An arginine projected from a helix of the target, a restriction endonuclease from Bacillaceae, with nonpolar side chains on one side of it and an arginine- and tyrosine-bearing loop nearby. This site was approached by a 71-residue, three-helix minibinder. Every structure and outcome described here was computed, and none was measured experimentally.

Target sequence: MKWSGHDFEHFLAPLFETHGFKASVTQGSGDYGADLILKNRRKKYVVQAKCYSSNIGIAAVQQAVGAVNFYNANGAMVVTNRYFTKQAEKLAKANNVKLINRTELSDMICKYHRQRKRQLLEVEN

Starting binder: MLDMKKAKKIAEEALKFYIKEYGPKKGKYAVQGIFLYVLGQLGEEPSKEEEEELMKEIEKIAKRLIKEANQ

Structure prediction before any mutation:
Amino acid sequence: MKWSGHDFEHFLAPLFETHGFKASVTQGSGDYGADLILKNRRKKYVVQAKCYSSNIGIAAVQQAVGAVNFYNANGAMVVTNRYFTKQAEKLAKANNVKLINRTELSDMICKYHRQRKRQLLEVEN
Amino acid sequence: MLDMKKAKKIAEEALKFYIKEYGPKKGKYAVQGIFLYVLGQLGEEPSKEEEEELMKEIEKIAKRLIKEANQ
């Protein structure tokens, strides 16, 4: 079984939807610095999604910042299955980029799974 | 450090749920998410060796369950 960066993005889309967003995976990997676009009632976010990398450095944050203007977004996020370097964290803070590391992502996934299990039990009743 | 027996049990239950929800063709998308789910359930940070071992086990379970769902 092979795994790609697009597999991660397709998993993330429904996950973000359980957290109050409309999510779409962008066409083509890395196009213009966004892997997903998230929208809520008032804001649009560009997302860089990094899977299976070592700890995430400043390049991912720079790519996410660059995508904001191209997609007419209100903000940027970087999501990873790992952790961020201190330099990436400093750059993200300076640019108001939201970072979601392994710990936060794991919590989101656990919340999603719990919610879906509850919904299925309600339907069967 | 990780309880690998417990981790594999959690992973299998979560993969069955995912494949039932999204179908076996989309089951390949789940592997990294199931790994993170298992870590979240156990509340532990694995060593590099434990991470590699758990990922291999999750891939084996996913392949088996996808094959079973396709019969």

The binder's second helix ran from the target's Trp3, past that arginine, Arg102, to His113. Its first helix faced the target's Tyr112 and Arg116, and its third approached Arg82. Each variant was compared with the parent, the best design up to that point. All replacements were in the binder.

## Variant 1: positions 18, 28, 35 and 36

Benchmarked against the parent, the variant with Tyr18His, Lys28Leu, Phe35Glu and Leu36Val ranked about equally for predicted binding. His18 kept the target's Phe11 and added a hydrogen bond to His113, while Val36 stayed against the target's Leu105 and Ile109 but lost the backbone hydrogen bond to Ser106. Leu28 and Glu35 made no lasting contact. Gains and losses may have cancelled, and the parent was retained.

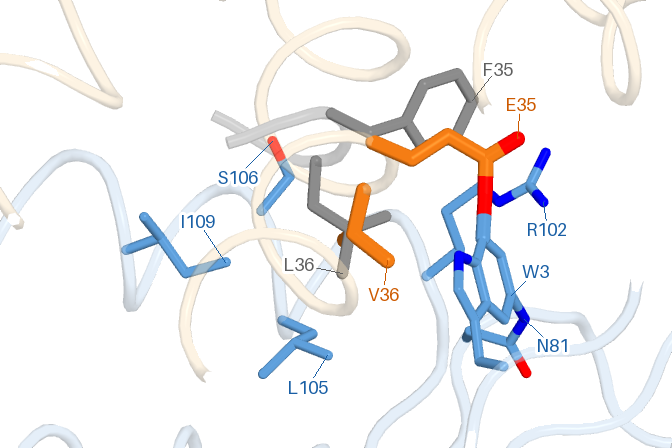
Leu36Val and Phe35Glu near the target's Arg102, Leu105 and Ile109, with old side chains gray, new ones orange and target residues blue. The close-ups each come from a single predicted structure, whose polar contacts are dashed; the discussion ignores those that don't recur across predictions.

## Variant 2: positions 18 and 45

Where Tyr18Gln and Glu45Gly were made, predicted affinity fell steeply. No reliable complex emerged. In the parent, Tyr18 had rested on the target's Phe11, and Glu45 had formed a hydrogen bond to Tyr83 and a salt bridge to Arg102. Losing either the ring or the carboxylate could have been responsible.

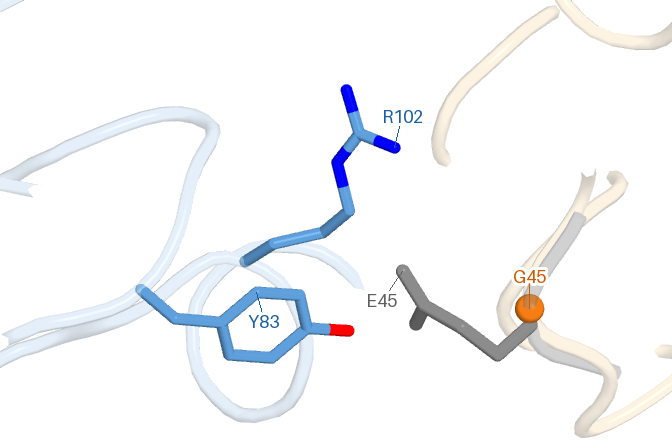
Glu45Gly beside the target's Tyr83 and Arg102.

## Variant 3: positions 21, 30, 32 and 36

Modelled binding after Glu21Lys, Ala30Leu, Gln32Ser and Leu36Gly deteriorated greatly. The binder could not be placed with confidence. Gln32 had reached the target's Trp3, Phe8, Cys51 and Asn81, and Leu36 had covered Leu105 and Ile109. Shortening both plausibly hollowed out the interface, although the charge reversal at 21 or added bulk at 30 may have contributed.

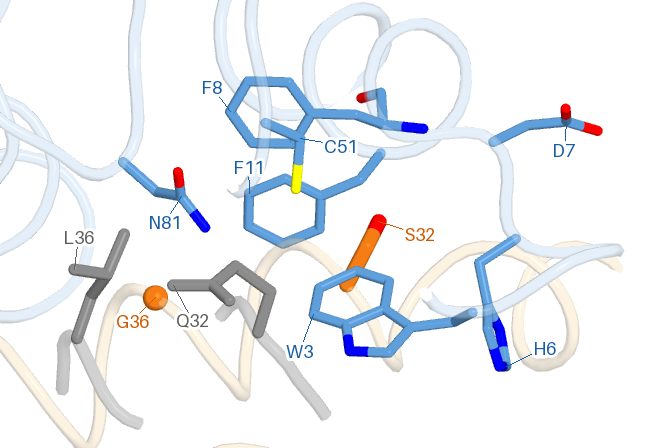
Gln32Ser and Leu36Gly, with the target's Trp3, Phe8, Cys51 and Asn81.

## Variant 4: positions 37 and 51

Tyr37Ser with Glu51Gln produced far looser predicted binding than the parent. The binding geometry became uncertain. Serine was too small to cover the target's Ile109, Cys110 and His113 as tyrosine had, and neutral glutamine could not reproduce Glu51's salt bridges to Arg82 and Arg102. Their separate costs remained unknown.

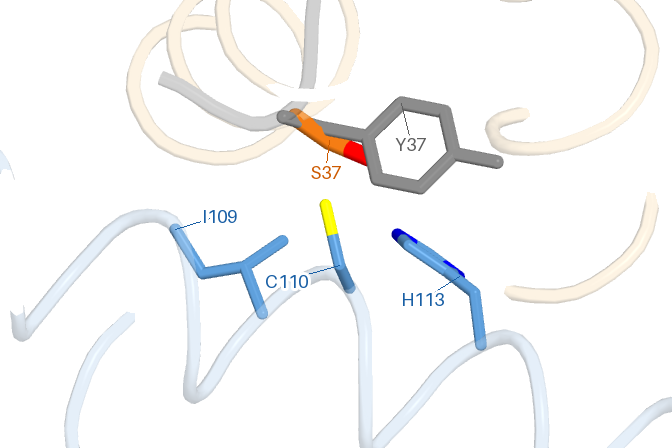
Tyr37Ser facing the target's Ile109, Cys110 and His113.

## Variant 5: position 21

The model suggested that Glu21Lys hindered recognition of the target. Glutamate had paired with the target's Arg116. Lysine found a hydrogen bond to Tyr112 but put a positive charge beside that arginine, so repulsion probably replaced attraction.

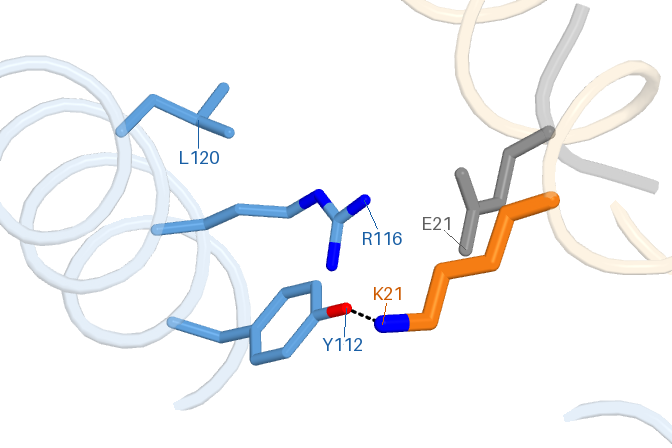
Glu21Lys near the target's Tyr112 and Arg116.

## Variant 6: positions 14, 17, 28 and 32

Against the parent, the variant with Ala14Ile, Phe17Asp, Lys28Tyr and Gln32Arg ranked far lower for predicted binding. It yielded no trustworthy arrangement. Phe17 had lain along the target's His113, Arg116, Lys117 and Leu120, a surface too broad for aspartate to cover. Arg32 also brought charge toward a largely nonpolar pocket, but no single replacement could be blamed.

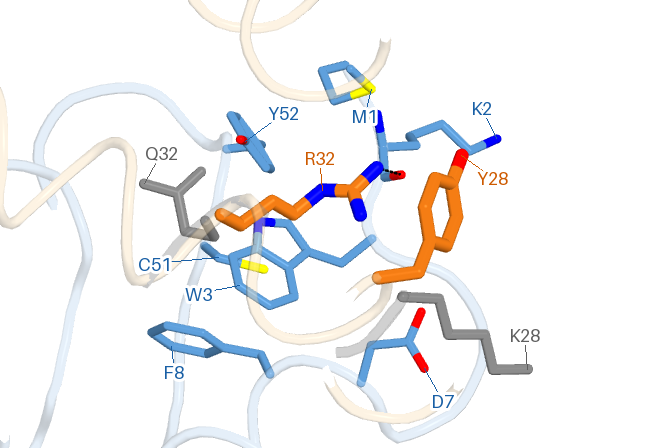
Gln32Arg and Lys28Tyr near the target's Met1, Trp3, Phe8 and Cys51.

## Variant 7: position 32

With Gln32Met, computed affinity climbed. Methionine touched the target's Trp3, Phe8, Cys51 and Asn81, just as glutamine had. The two side chains have similar reach, but a thioether is easier to bury than an amide, which must give up its hydrogen bonds to water. That probably explained the gain, and this variant became the parent.

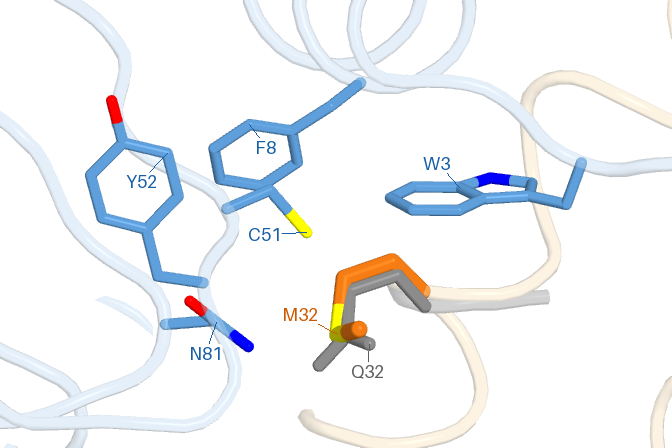
Gln32Met among the target's Trp3, Phe8, Cys51 and Asn81.

## Variant 8: position 36

Predicted binding after Leu36Ala deteriorated. Alanine still met the target's Asn81, Arg102 and Leu105, but it no longer reached Ile109 or kept the backbone hydrogen bond to Ser106. Neighboring contacts rearranged, apparently without making up for the missing nonpolar bulk.

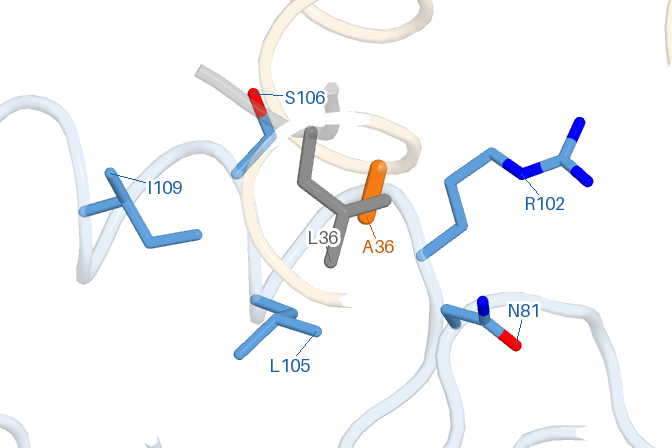
Leu36Ala beside the target's Leu105, Ser106 and Ile109.

## Variant 9: positions 39, 45, 59 and 63

Together, Leu39Met, Glu45Arg, Glu59Ala and Lys63Glu gave much looser modelled binding. Met39 lost touch with the target's Arg102, and Arg45 held neither Arg102 nor Tyr83. Positions 59 and 63 only grazed the target before and after. Charge reversal near Arg102 was a likely cause, though it was not isolated.

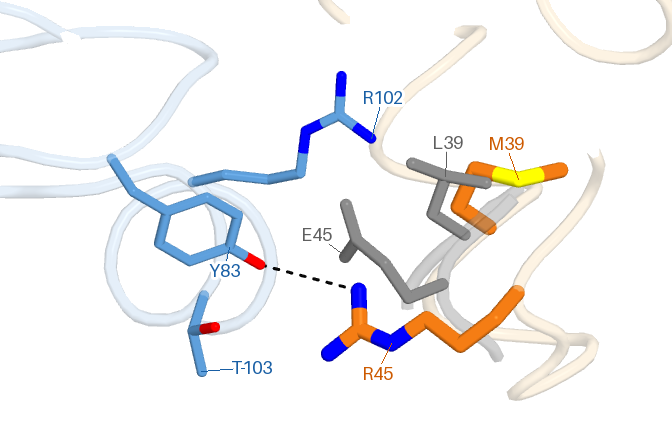
Glu45Arg and Leu39Met near the target's Tyr83 and Arg102.

## Variant 10: position 32

The model suggested that Met32Asn severely hindered recognition. Asparagine touched only the target's Trp3, giving up Phe8, Cys51 and Asn81. It was as polar as the original glutamine but shorter, which suggested that this pocket required reach as well as nonpolar character.

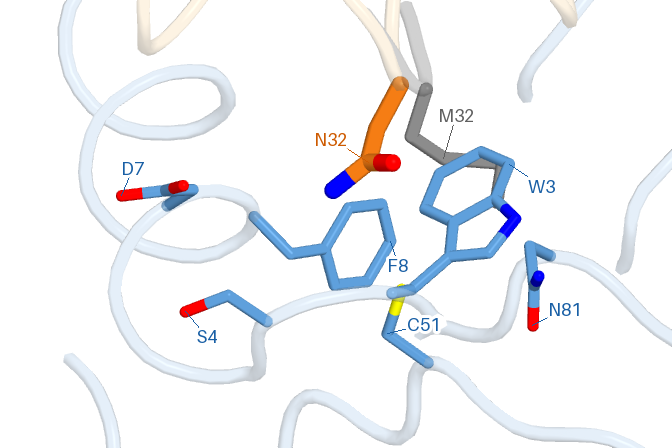
Met32Asn with the target's Trp3, Phe8, Cys51 and Asn81.

## Variant 11: position 46

Benchmarked against the parent, Pro46Ile ranked lower for predicted binding. Proline had only brushed the target's Arg102, yet its replacement cost neighboring Glu45 the hydrogen bond to Tyr83. Proline restricts the backbone, so it may have held this binder loop in a useful shape.

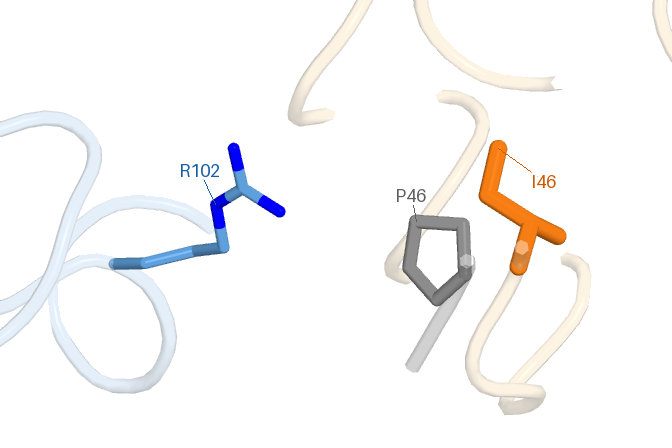
Pro46Ile near the target's Arg102.

## Variant 12: position 45

Where Glu45Pro was made, expected affinity slipped. The interactions with the target's Tyr83 and Arg102 disappeared, and binder Leu39 also left Arg102. Together with the glycine and arginine variants, this pointed to a need for the carboxylate, although proline could also have distorted the loop.

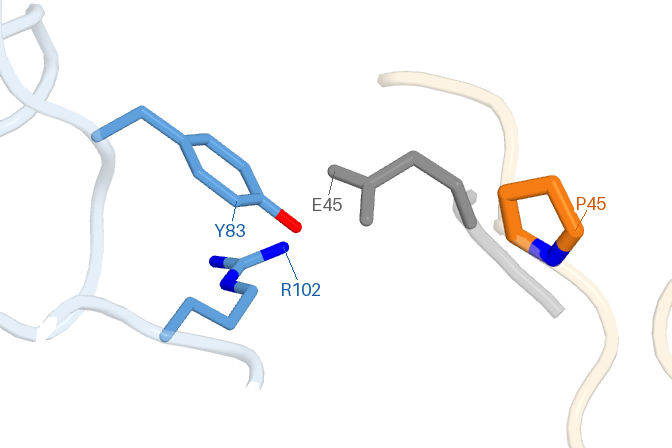
Glu45Pro beside the target's Tyr83 and Arg102.

## Variant 13: positions 37 and 55

Modelled binding after Tyr37Phe and Met55Ile improved. Phenylalanine kept the ring against the target's Ile109, Cys110 and His113 while dropping the hydrogen bond to His113, which therefore seemed dispensable. Position 55 made no lasting target contact in either form, but it could have acted through the fold. Both replacements passed into the new parent.

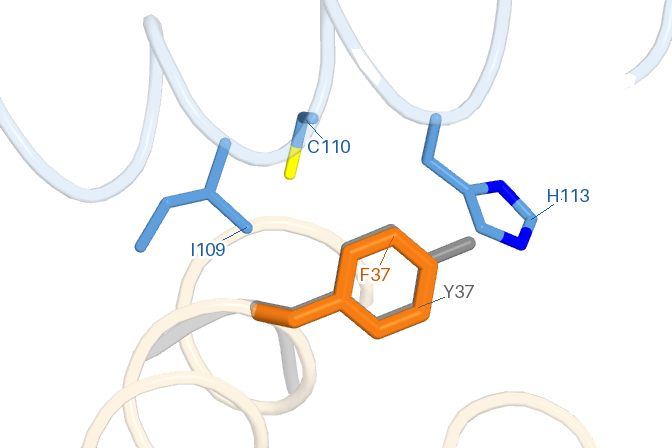
Tyr37Phe against the target's Ile109, Cys110 and His113.

## Variant 14: position 39

Leu39Ile produced predicted binding roughly equivalent to the parent's. Both isomers leaned on the target's Arg102, whose hydrocarbon stem can accept nonpolar neighbors. The branching pattern seemed to matter little, and leucine was kept.

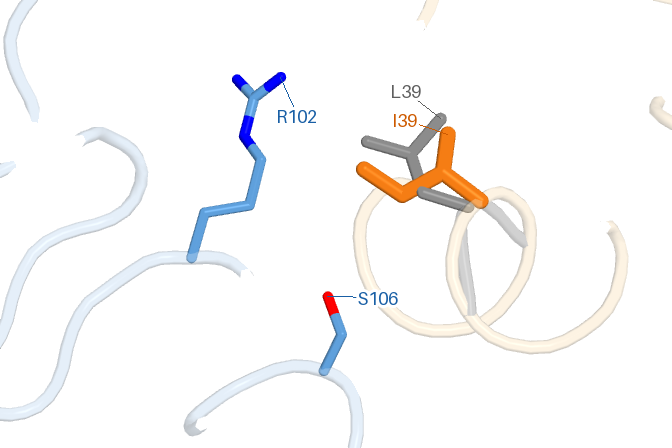
Leu39Ile near the target's Arg102 and Ser106.

## Variant 15: positions 21, 44, 48 and 59

The model suggested that Glu21Leu, Glu44Ile, Lys48Glu and Glu59Lys together enhanced recognition. Leu21 gave up the salt bridge to the target's Arg116 and a hydrogen bond to Tyr112 but stayed against the arginine, without the like charge that lysine had brought. Lys59 touched the target's Trp3 as glutamate had, and positions 44 and 48 stayed clear of the target.

Elsewhere, binder Lys20 and Lys28 gained salt bridges to the target's Glu124 and Asp7, respectively. These may have helped, but no replacement could be credited alone. The whole set was carried forward.

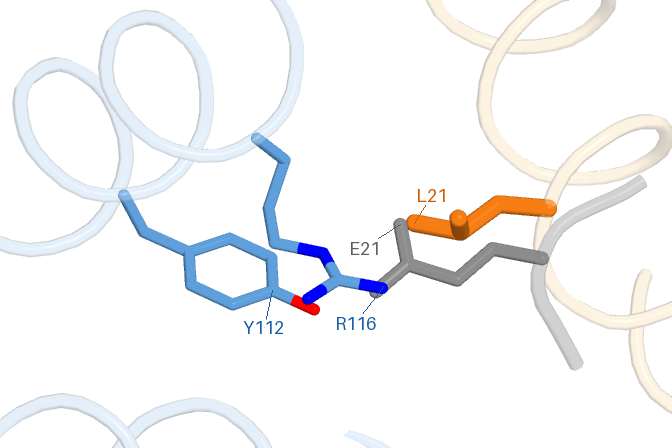
Glu21Leu beside the target's Tyr112 and Arg116.

## Variant 16: position 32

Compared with the parent, Met32Gln ranked lower for predicted binding. Glutamine touched the target's Trp3, Phe8 and Cys51 but not Asn81, and binder Lys28 lost Met1 and Asp7. The preference for methionine thus held in a second background.

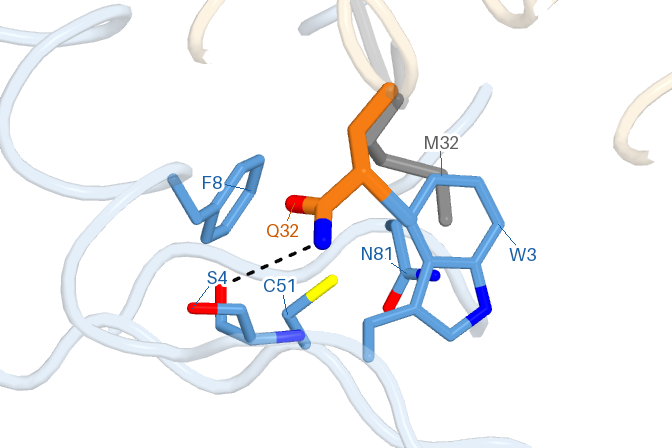
Met32Gln among the target's Trp3, Phe8, Cys51 and Asn81.

## Variant 17: position 28

With Lys28Pro, computed affinity dropped sharply. Lysine had lain against the target's Met1 and Trp3 and formed a salt bridge with Asp7, all of which proline lost. Leucine had been tolerated here in variant 1, on an earlier parent and with other replacements, so disruption of the helix by proline may have added to the cost.

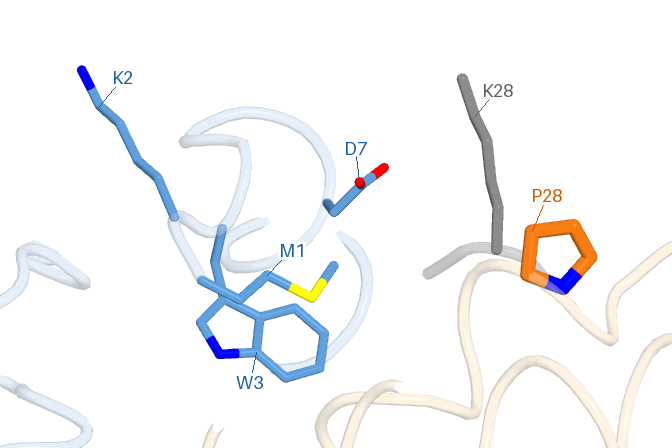
Lys28Pro near the target's Met1, Trp3 and Asp7.

## Variant 18: positions 32 and 37

Predicted binding after Met32Gln and Phe37Tyr deteriorated greatly. Gln32 missed the target's Phe8 and Asn81, while Tyr37 restored the hydrogen bond to His113. The decline exceeded that for Met32Gln alone, implying that the hydroxyl was a liability here, perhaps because its hydrogen bond did not repay the loss of water.

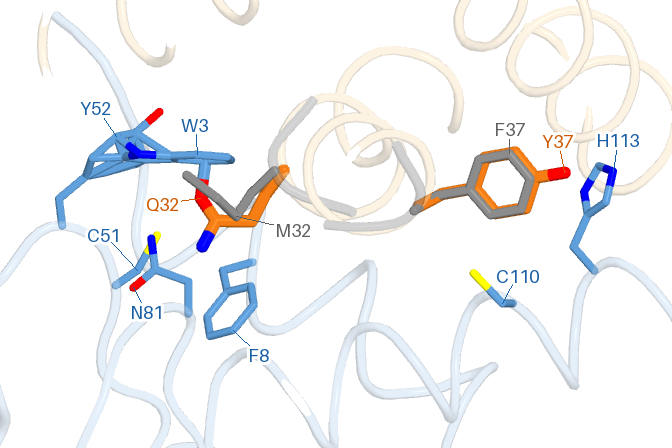
Met32Gln and Phe37Tyr with the target's Trp3, Phe8, Cys51 and His113.

## Variant 19: positions 22 and 65

Tyr22His with Leu65Ala produced modelled binding comparable to the parent's. Histidine preserved the hydrogen bond to the target's Tyr112 and added contact with Pro14, while binder Lys28 lost Asp7. Position 65 had no lasting target contact either way. The parent was retained.

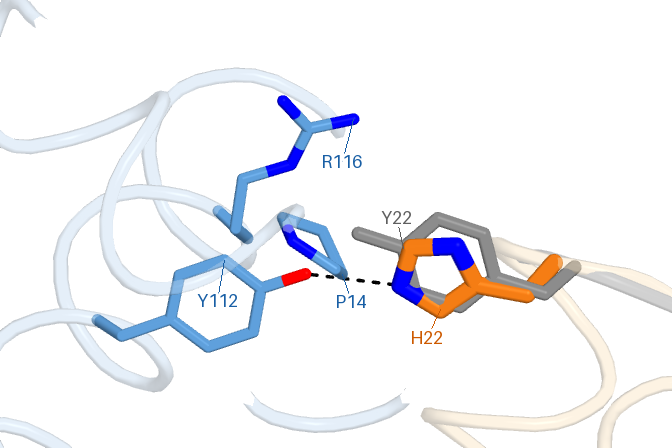
Tyr22His near the target's Pro14 and Tyr112.

## The resulting design

The best design overall was variant 15, which ranked far above the start for predicted binding and had a confidently modelled interface. It carried Glu21Leu, Gln32Met, Tyr37Phe, Glu44Ile, Lys48Glu, Met55Ile and Glu59Lys.

Final binder: MLDMKKAKKIAEEALKFYIKLYGPKKGKYAVMGIFLFVLGQLGIEPSEEEEEELIKEIKKIAKRLIKEANQ

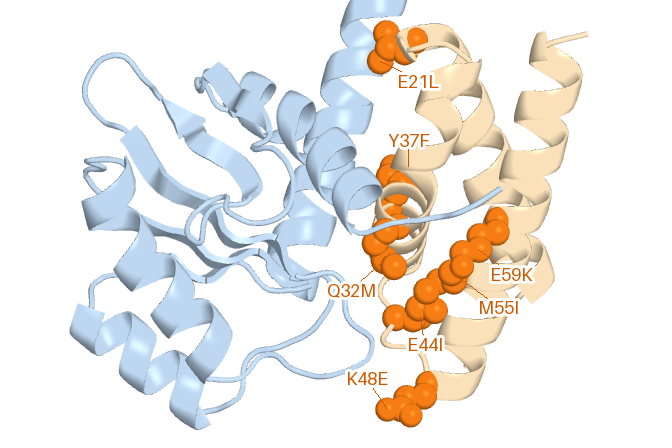
The final complex, with the target pale blue, the binder pale orange and side chains that differ from the start as orange spheres.

## What the target asked of a binder

The predictions favored a nonpolar face on the binder's second helix. Position 32 needed a long, nonpolar side chain such as methionine for the target's Phe8 and Cys51. Position 36 needed enough aliphatic bulk to reach Ile109, position 37 suited phenylalanine against His113, and position 39 accepted leucine or isoleucine.

Around this face, the predictions favored Glu45, with Pro46 beside it, for the target's Arg102 and Tyr83, and Lys28 for Trp3 and Asp7. Binder Phe17 and Glu51 also seemed worth keeping, though they were replaced only in combinations.

The features to avoid were short or polar side chains at 32, small ones at 36, proline at 28 or 45, and positive charge facing the target's Arg116 or, probably, Arg102. An added hydrogen bond did not by itself improve predicted binding.